The target was the addiction module toxin RelE from Chitinophagaceae, or possibly one domain of it, with this sequence: MSYEIVLQSEAIWDLQEAFDWYENRKKGLGFEFIEELESGYLKISEHPLRYPPINTQFRRIRINRFPYLVVYEVEGNSVIINSVRHVKRKPKY

Its binding site was a mostly helical surface, and the starting design was an 86-residue minibinder: MEELIRQVRESFEEIAGKDVNAFQHYAYAELVVERAKRQGYSPEQVQQALDQVVREFSGTEDPIVKKNLKNYAQAMQFLIEKYRNQ

Computed backbone of the complex, before any changes:
Amino acid sequence: MSYEIVLQSEAIWDLQEAFDWYENRKKGLGFEFIEELESGYLKISEHPLRYPPINTQFRRIRINRFPYLVVYEVEGNSVIINSVRHVKRKPKY
Amino acid sequence: MEELIRQVRESFEEIAGKDVNAFQHYAYAELVVERAKRQGYSPEQVQQALDQVVREFSGTEDPIVKKNLKNYAQAMQFLIEKYRNQ
Repeated sequence: MSYEIVLQSEAIWDLQEAFDWYENRKKGLGFEFIEELESGYLKISEHPLRYPPINTQFRRIRINRFPYLVVYEVEGNSVIINSVRHVKRKPKY
Repeated sequence: MEELIRQVRESFEEIAGKDVNAFQHYAYAELVVERAKRQGYSPEQVQQALDQVVREFSGTEDPIVKKNLKNYAQAMQFLIEKYRNQ
């Protein structure tokens, strides 16, 4: 049984920003990023508790090929994707 | 070909007037292209179907539909080219 993936507003913004950046760099590269992101979501949906937590609430997984982390939490039968962040990007505070 | 055109049209119509992101454009395009592959359609036939659907919506003045048509077509084009290279 797989979990339902739900994207928070920040994650939607993050993925769109990354897509636009890669697609502007090379035609098709943004879609390759989306393919790897989809693969990451599938891994999470199948085994959301397998990946190490970063605190009591959040977990993260690095996607293939691209220096991006998916930050998520598990809530009931859903995986809530909170952000999609570049590994070198610092939190805004 | 009429059936494939209908499948592509219906795929785009699911998102045409909505606020959707790049992942969603890709996801809808992937589903219809994979279905077309299993049904035995060639990449050229999928291209023809996409071209027809783009023509059908090209007269729209709705900025949301116009934006989504462009983005959906880009996702479809990526997947068609990937299919050509298999």

The site combined hydrophobic and aromatic side chains (I12, L15, F19, F31, I34 and Y41) with Q16, the loop residue G28 and the acidic E32, E35 and E38. The binder faced it mainly with helices 2 and 4. Each design was built on the running best and compared with it. All structures and outcomes were computed, and none was measured experimentally.

The first design combined F23K and F78G. The binder's F23, in helix 2, lay against target L15, I34, E38 and Y41, while F78, in helix 4, covered target G28, F31, E32 and E35. With these substitutions, recognition of the target was predicted to deteriorate sharply. No reliable binding arrangement emerged. Losing both aromatic rings probably removed much of the buried surface, although the two effects could not be separated.

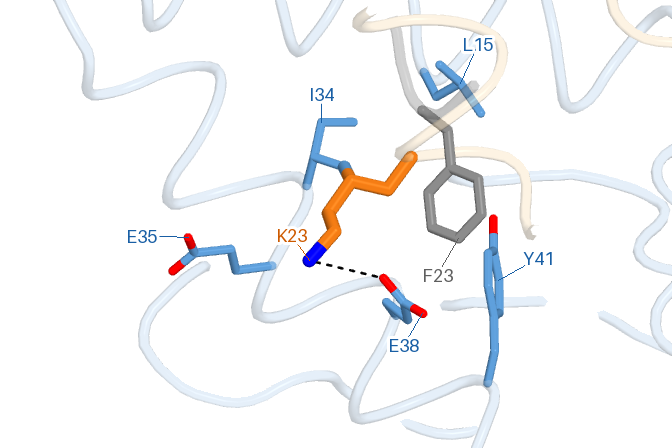
Binder substitution F23K beside target L15, I34, E35, E38 and Y41, with the old side chain gray, the new one orange and target residues blue. Each close-up shows one of several predicted models, with close polar atoms joined by dashes; the text counts only contacts that most of the models share.

F78S changed only the binder ring that covered target G28, F31, E32 and E35. Compared with the running best, it was predicted to reduce affinity greatly, and the binder could not be placed with confidence. A small, polar serine presumably could not replace the broad contact that phenylalanine made around target F31.

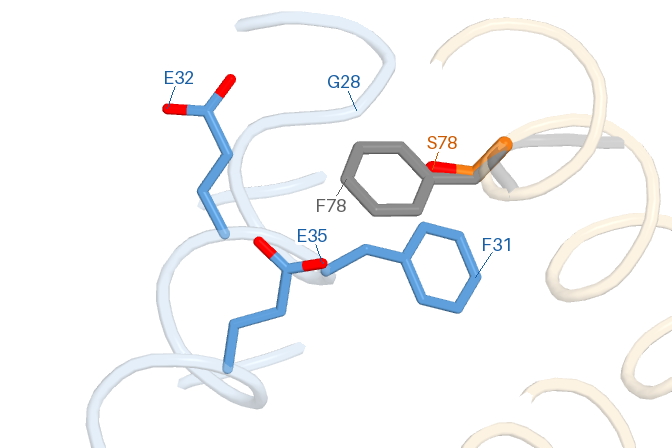
Binder substitution F78S, overlaid on the earlier pose, with target G28, F31, E32 and E35.

The next design paired F78S with A22I. The binder's A22, in helix 2, touched target F19 and formed a backbone hydrogen bond to target Q16. Engineered into the running best, the pair loosened predicted binding severely and left the pose uncertain. Since F78S alone had done likewise, this revealed little about isoleucine beyond its failure to compensate.

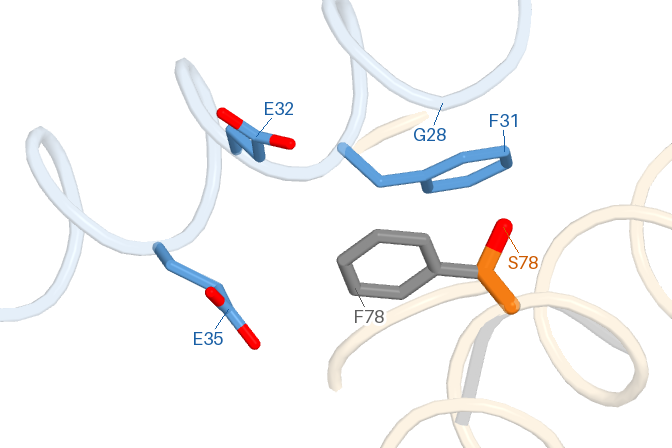
F78S from the paired design, overlaid on the earlier pose, with target G28, F31, E32 and E35.

E30K reversed a charge in binder helix 2, where E30 sat close to the similarly negative target E38. With this change, recognition was predicted to improve greatly. K30 rested against E38 and formed a salt bridge with it, and the binder's Y26 gained a hydrogen bond to the same glutamate. Turning repulsion into attraction was the likely cause, and this design became the running best.

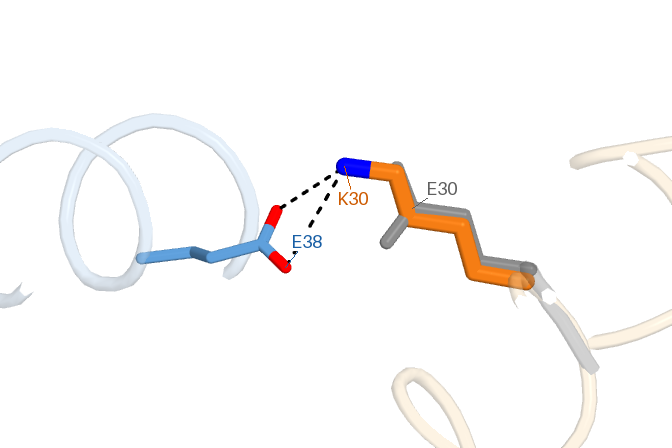
Binder substitution E30K beside target E38.

H25V altered a residue in binder helix 2 that had no consistent contact with the target. It was predicted to leave affinity about the same and was not kept. Valine made no lasting contact either. The hydrogen bond from binder Y26 to target E38 disappeared, suggesting that this bond mattered little by itself.

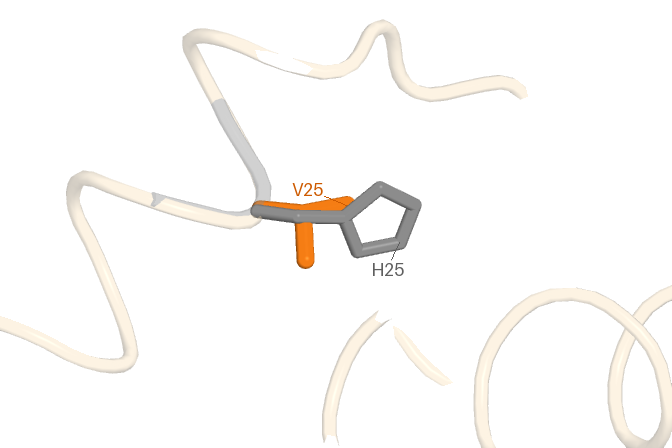
Binder substitution H25V, with no target residue near enough to be drawn.

Q74G removed a side chain in binder helix 4 that leaned on target F31. Introduced into the running best, it roughly preserved modelled binding. Glycine only grazed F31, while binder A22 picked up contact with target I34. The glutamine therefore seemed dispensable despite its place at the interface, but the running best stayed as it was.

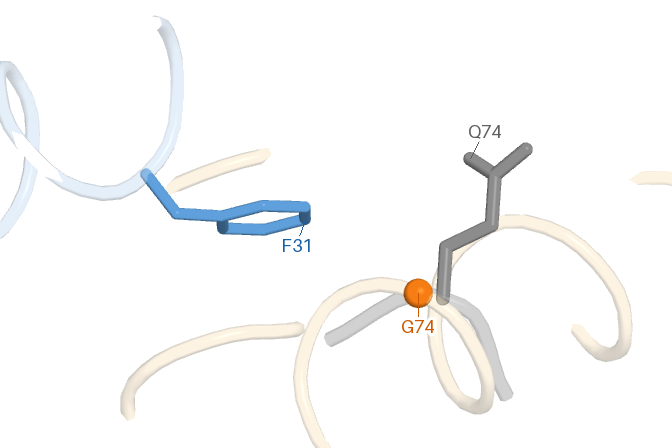
Binder substitution Q74G beside target F31.

A27L enlarged an alanine in binder helix 2 that did not steadily reach the target. Recognition was expected to continue essentially unaltered. The leucine just brushed target E38, probably burying too little surface to matter in this design, which was set aside.

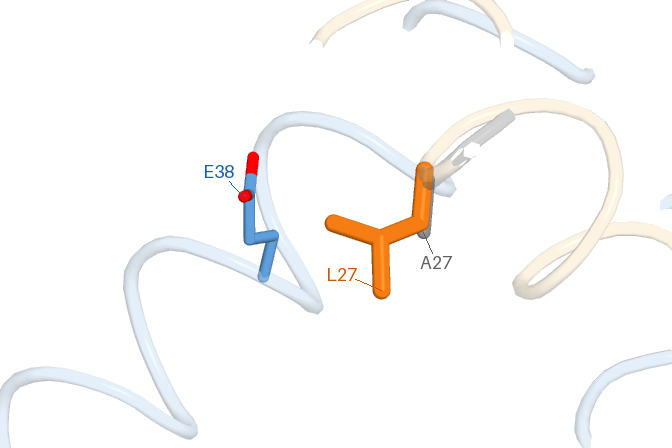
Binder substitution A27L beside target E38.

F23L and A75I were made together. Binder F23 met target L15, I34, E38 and Y41, and A75, in helix 4, sat against target F31. Relative to the running best, the pair was predicted to cut affinity sharply, and no dependable pose was found. Leucine may have underfilled the ring's space, isoleucine may have crowded F31, or both.

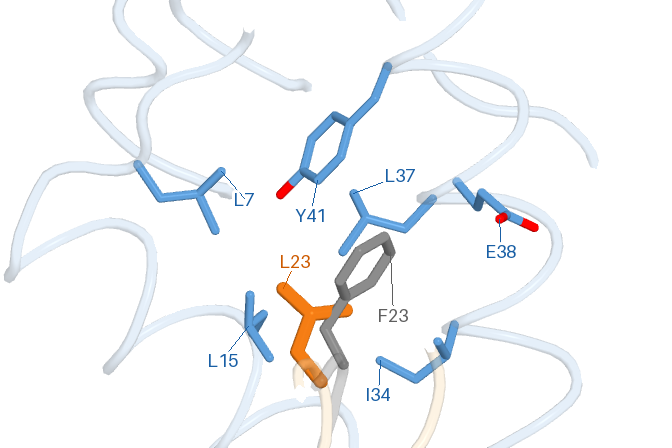
Binder substitution F23L, overlaid on the earlier pose, with target L7, L15, I34, L37, E38 and Y41.

Y26N replaced a tyrosine in binder helix 2 that lay across target F31, I34 and E35 and hydrogen-bonded to E38. This substitution greatly loosened predicted binding, leaving the binder's position unresolved. Asparagine can form hydrogen bonds but lacks tyrosine's reach and flat surface. Because the H25V design had tolerated losing the bond to E38, the missing ring was the likelier explanation.

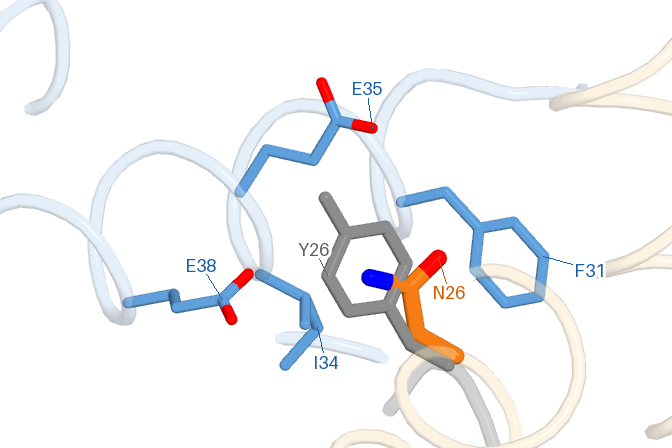
Binder substitution Y26N with target F31, I34, E35 and E38.

Another design combined A22I and A27L in binder helix 2. A22 touched target F19 and bonded through its backbone to Q16, whereas A27 had no regular partner. With both alanines replaced, recognition was predicted to improve. I22 nestled against target Q16, F19 and F31, and L27 settled against E38. As A27L alone had been neutral, the added hydrophobic contact of I22 plausibly drove the gain, though it may have needed the leucine. Both joined E30K in the running best.

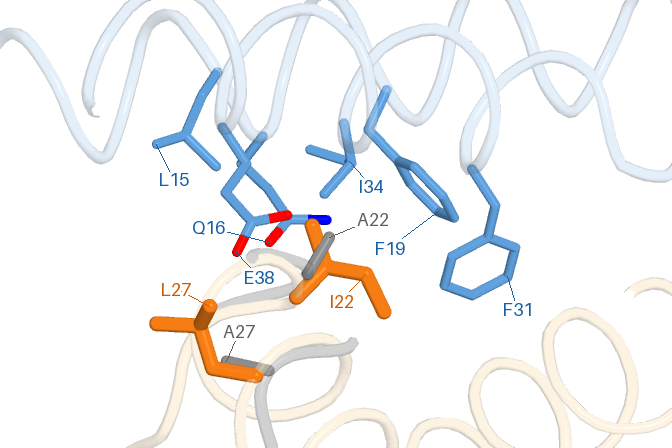
Binder substitutions A22I and A27L with target L15, Q16, F19, F31, I34 and E38.

I22M and K30H then changed the binder isoleucine touching target Q16, F19 and F31 and the lysine paired with target E38. Compared with the new running best, they were predicted to reduce affinity greatly. No trustworthy pose remained. Histidine, shorter than lysine and mostly uncharged at neutral pH, probably could not sustain the salt bridge. Flexible methionine may also have fitted less well, but its share was unknown.

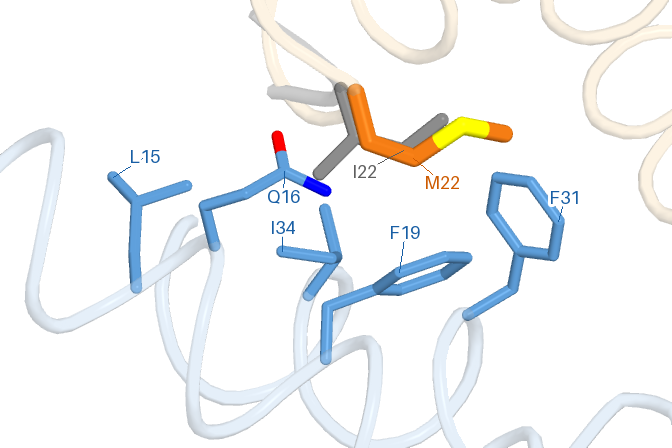
Binder substitution I22M, overlaid on the earlier pose, with target L15, Q16, F19, F31 and I34.

Q74L and F78I both lay in binder helix 4, where Q74 touched target F31 and F78 spanned G28, F31, E32 and E35. Built into the running best, they weakened computed binding by a large margin. L74 reached target E23, K27 and F31, and binder Y26 gained contact with F31, but I78 retained only G28 and F31. Together with F78S, this suggested that position 78 needed the breadth of a ring, although L74 could also have contributed to the loss.

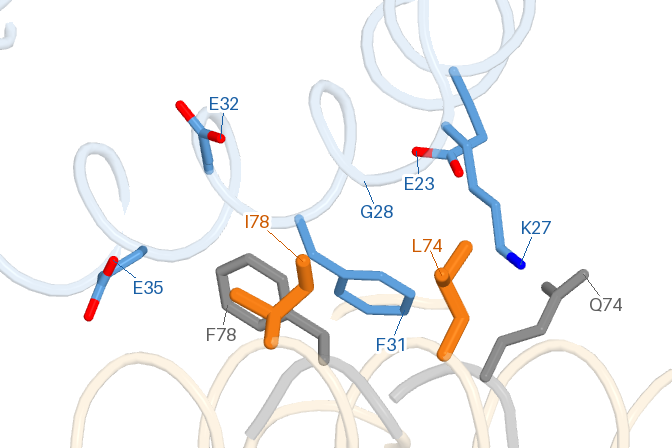
Binder substitutions F78I and Q74L with target E23, K27, G28, F31, E32 and E35.

F23Y added a hydroxyl to the binder ring facing target L15, I34, E38 and Y41, while A75Q lengthened the binder residue against target F31. With both in place, recognition was predicted to deteriorate markedly. Each new residue kept its predecessor's partners, but binder I22 traded target F31 for L15, and binder L27 lost target E38. Extra bulk and polarity at either snug position may have shifted the fit.

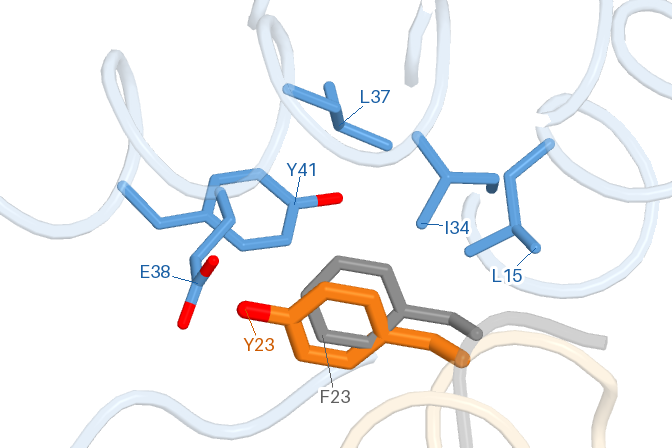
Binder substitution F23Y with target L15, I34, L37, E38 and Y41.

N21D was paired with R38K. The binder's N21, in a loop, touched target I12, and its R38, in helix 2, had no stable target contact. Against the running best, the pair was predicted to reduce affinity. D21 still touched I12 and K38 remained uninvolved, so the contacts did not explain the decline. Added negative charge near an acidic site was one possible cause.

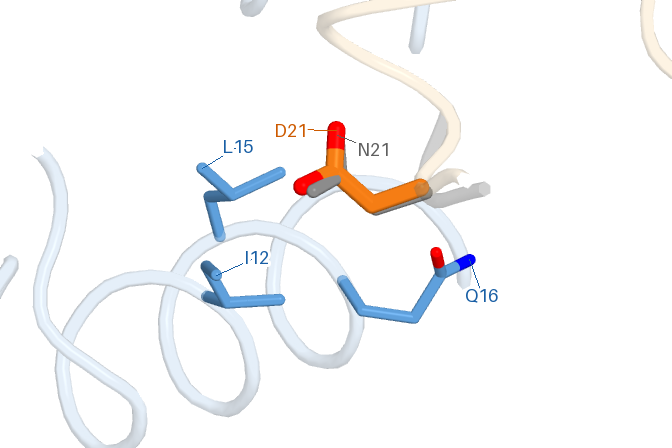
Binder substitution N21D with target I12, L15 and Q16.

H25V and Q74G were then combined, replacing the binder histidine that lacked a steady partner and the glutamine that leaned on target F31. Engineered into the running best, they tightened predicted binding and were carried forward. V25 still made no consistent contact and G74 only skimmed F31, leaving no obvious explanation at the interface. Each had been neutral alone in an earlier background, so the benefit may have depended on their pairing or on binder I22 and L27.

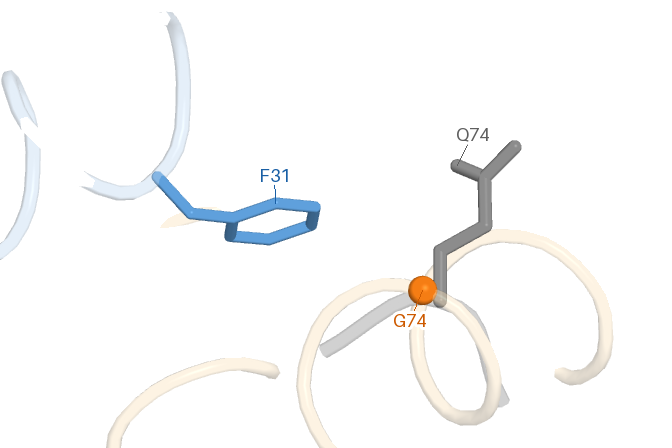
Binder substitution Q74G, from the paired design, beside target F31.

K30Y and K82V replaced two binder lysines, K30 in helix 2 and K82 in helix 4, which formed salt bridges with target E38 and E35, respectively. With these substitutions, recognition was predicted to deteriorate steeply, and the complex could not be modelled confidently. Neither tyrosine nor valine carries a positive charge, so lost attraction to the glutamates was the likely reason, though neither change was tested alone.

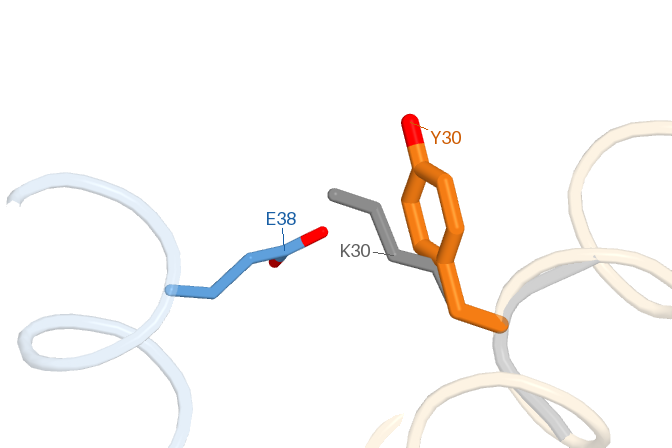
Binder substitution K30Y, overlaid on the earlier pose, beside target E38.

The best design overall carried A22I, H25V, A27L, E30K and Q74G. It had a confidently modelled interface and was predicted to bind far better than the start. Its sequence was: MEELIRQVRESFEEIAGKDVNIFQVYLYAKLVVERAKRQGYSPEQVQQALDQVVREFSGTEDPIVKKNLKNYAGAMQFLIEKYRNQ

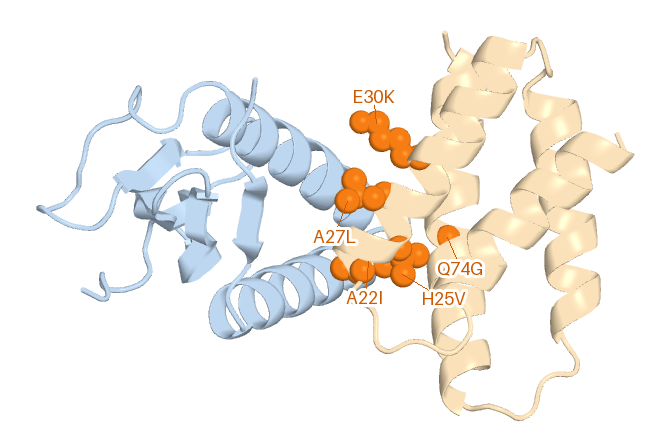
The whole final complex, with the target pale blue, the binder pale orange and side chains that differ from the start as orange spheres.

For this target, the predictions favored an aromatic core flanked by positive charge. Binder F23 covered target L15, I34, E38 and Y41, binder Y26 lay across I34, E35 and E38, and binder F78 spanned F31, E32 and E35. Lysines at binder positions 30 and 82 complemented target E38 and E35, and the charge reversal at 30 was the clearest gain from a single substitution.

Around that core, the preferred binder had a branched hydrophobic isoleucine at 22 against target F19 and F31, together with leucine at 27, a neutral asparagine at 21 and a small alanine at 75. Position 74 needed no side chain, and glycine there helped when combined with valine at 25. The predictions argued most directly against small polar residues at 26 or 78 and an acidic residue at 30. Less certainly, because the evidence came from paired substitutions, they also discouraged altering F23, putting an aliphatic residue at 78, enlarging A75, adding negative charge at 21 or giving up the interface lysines.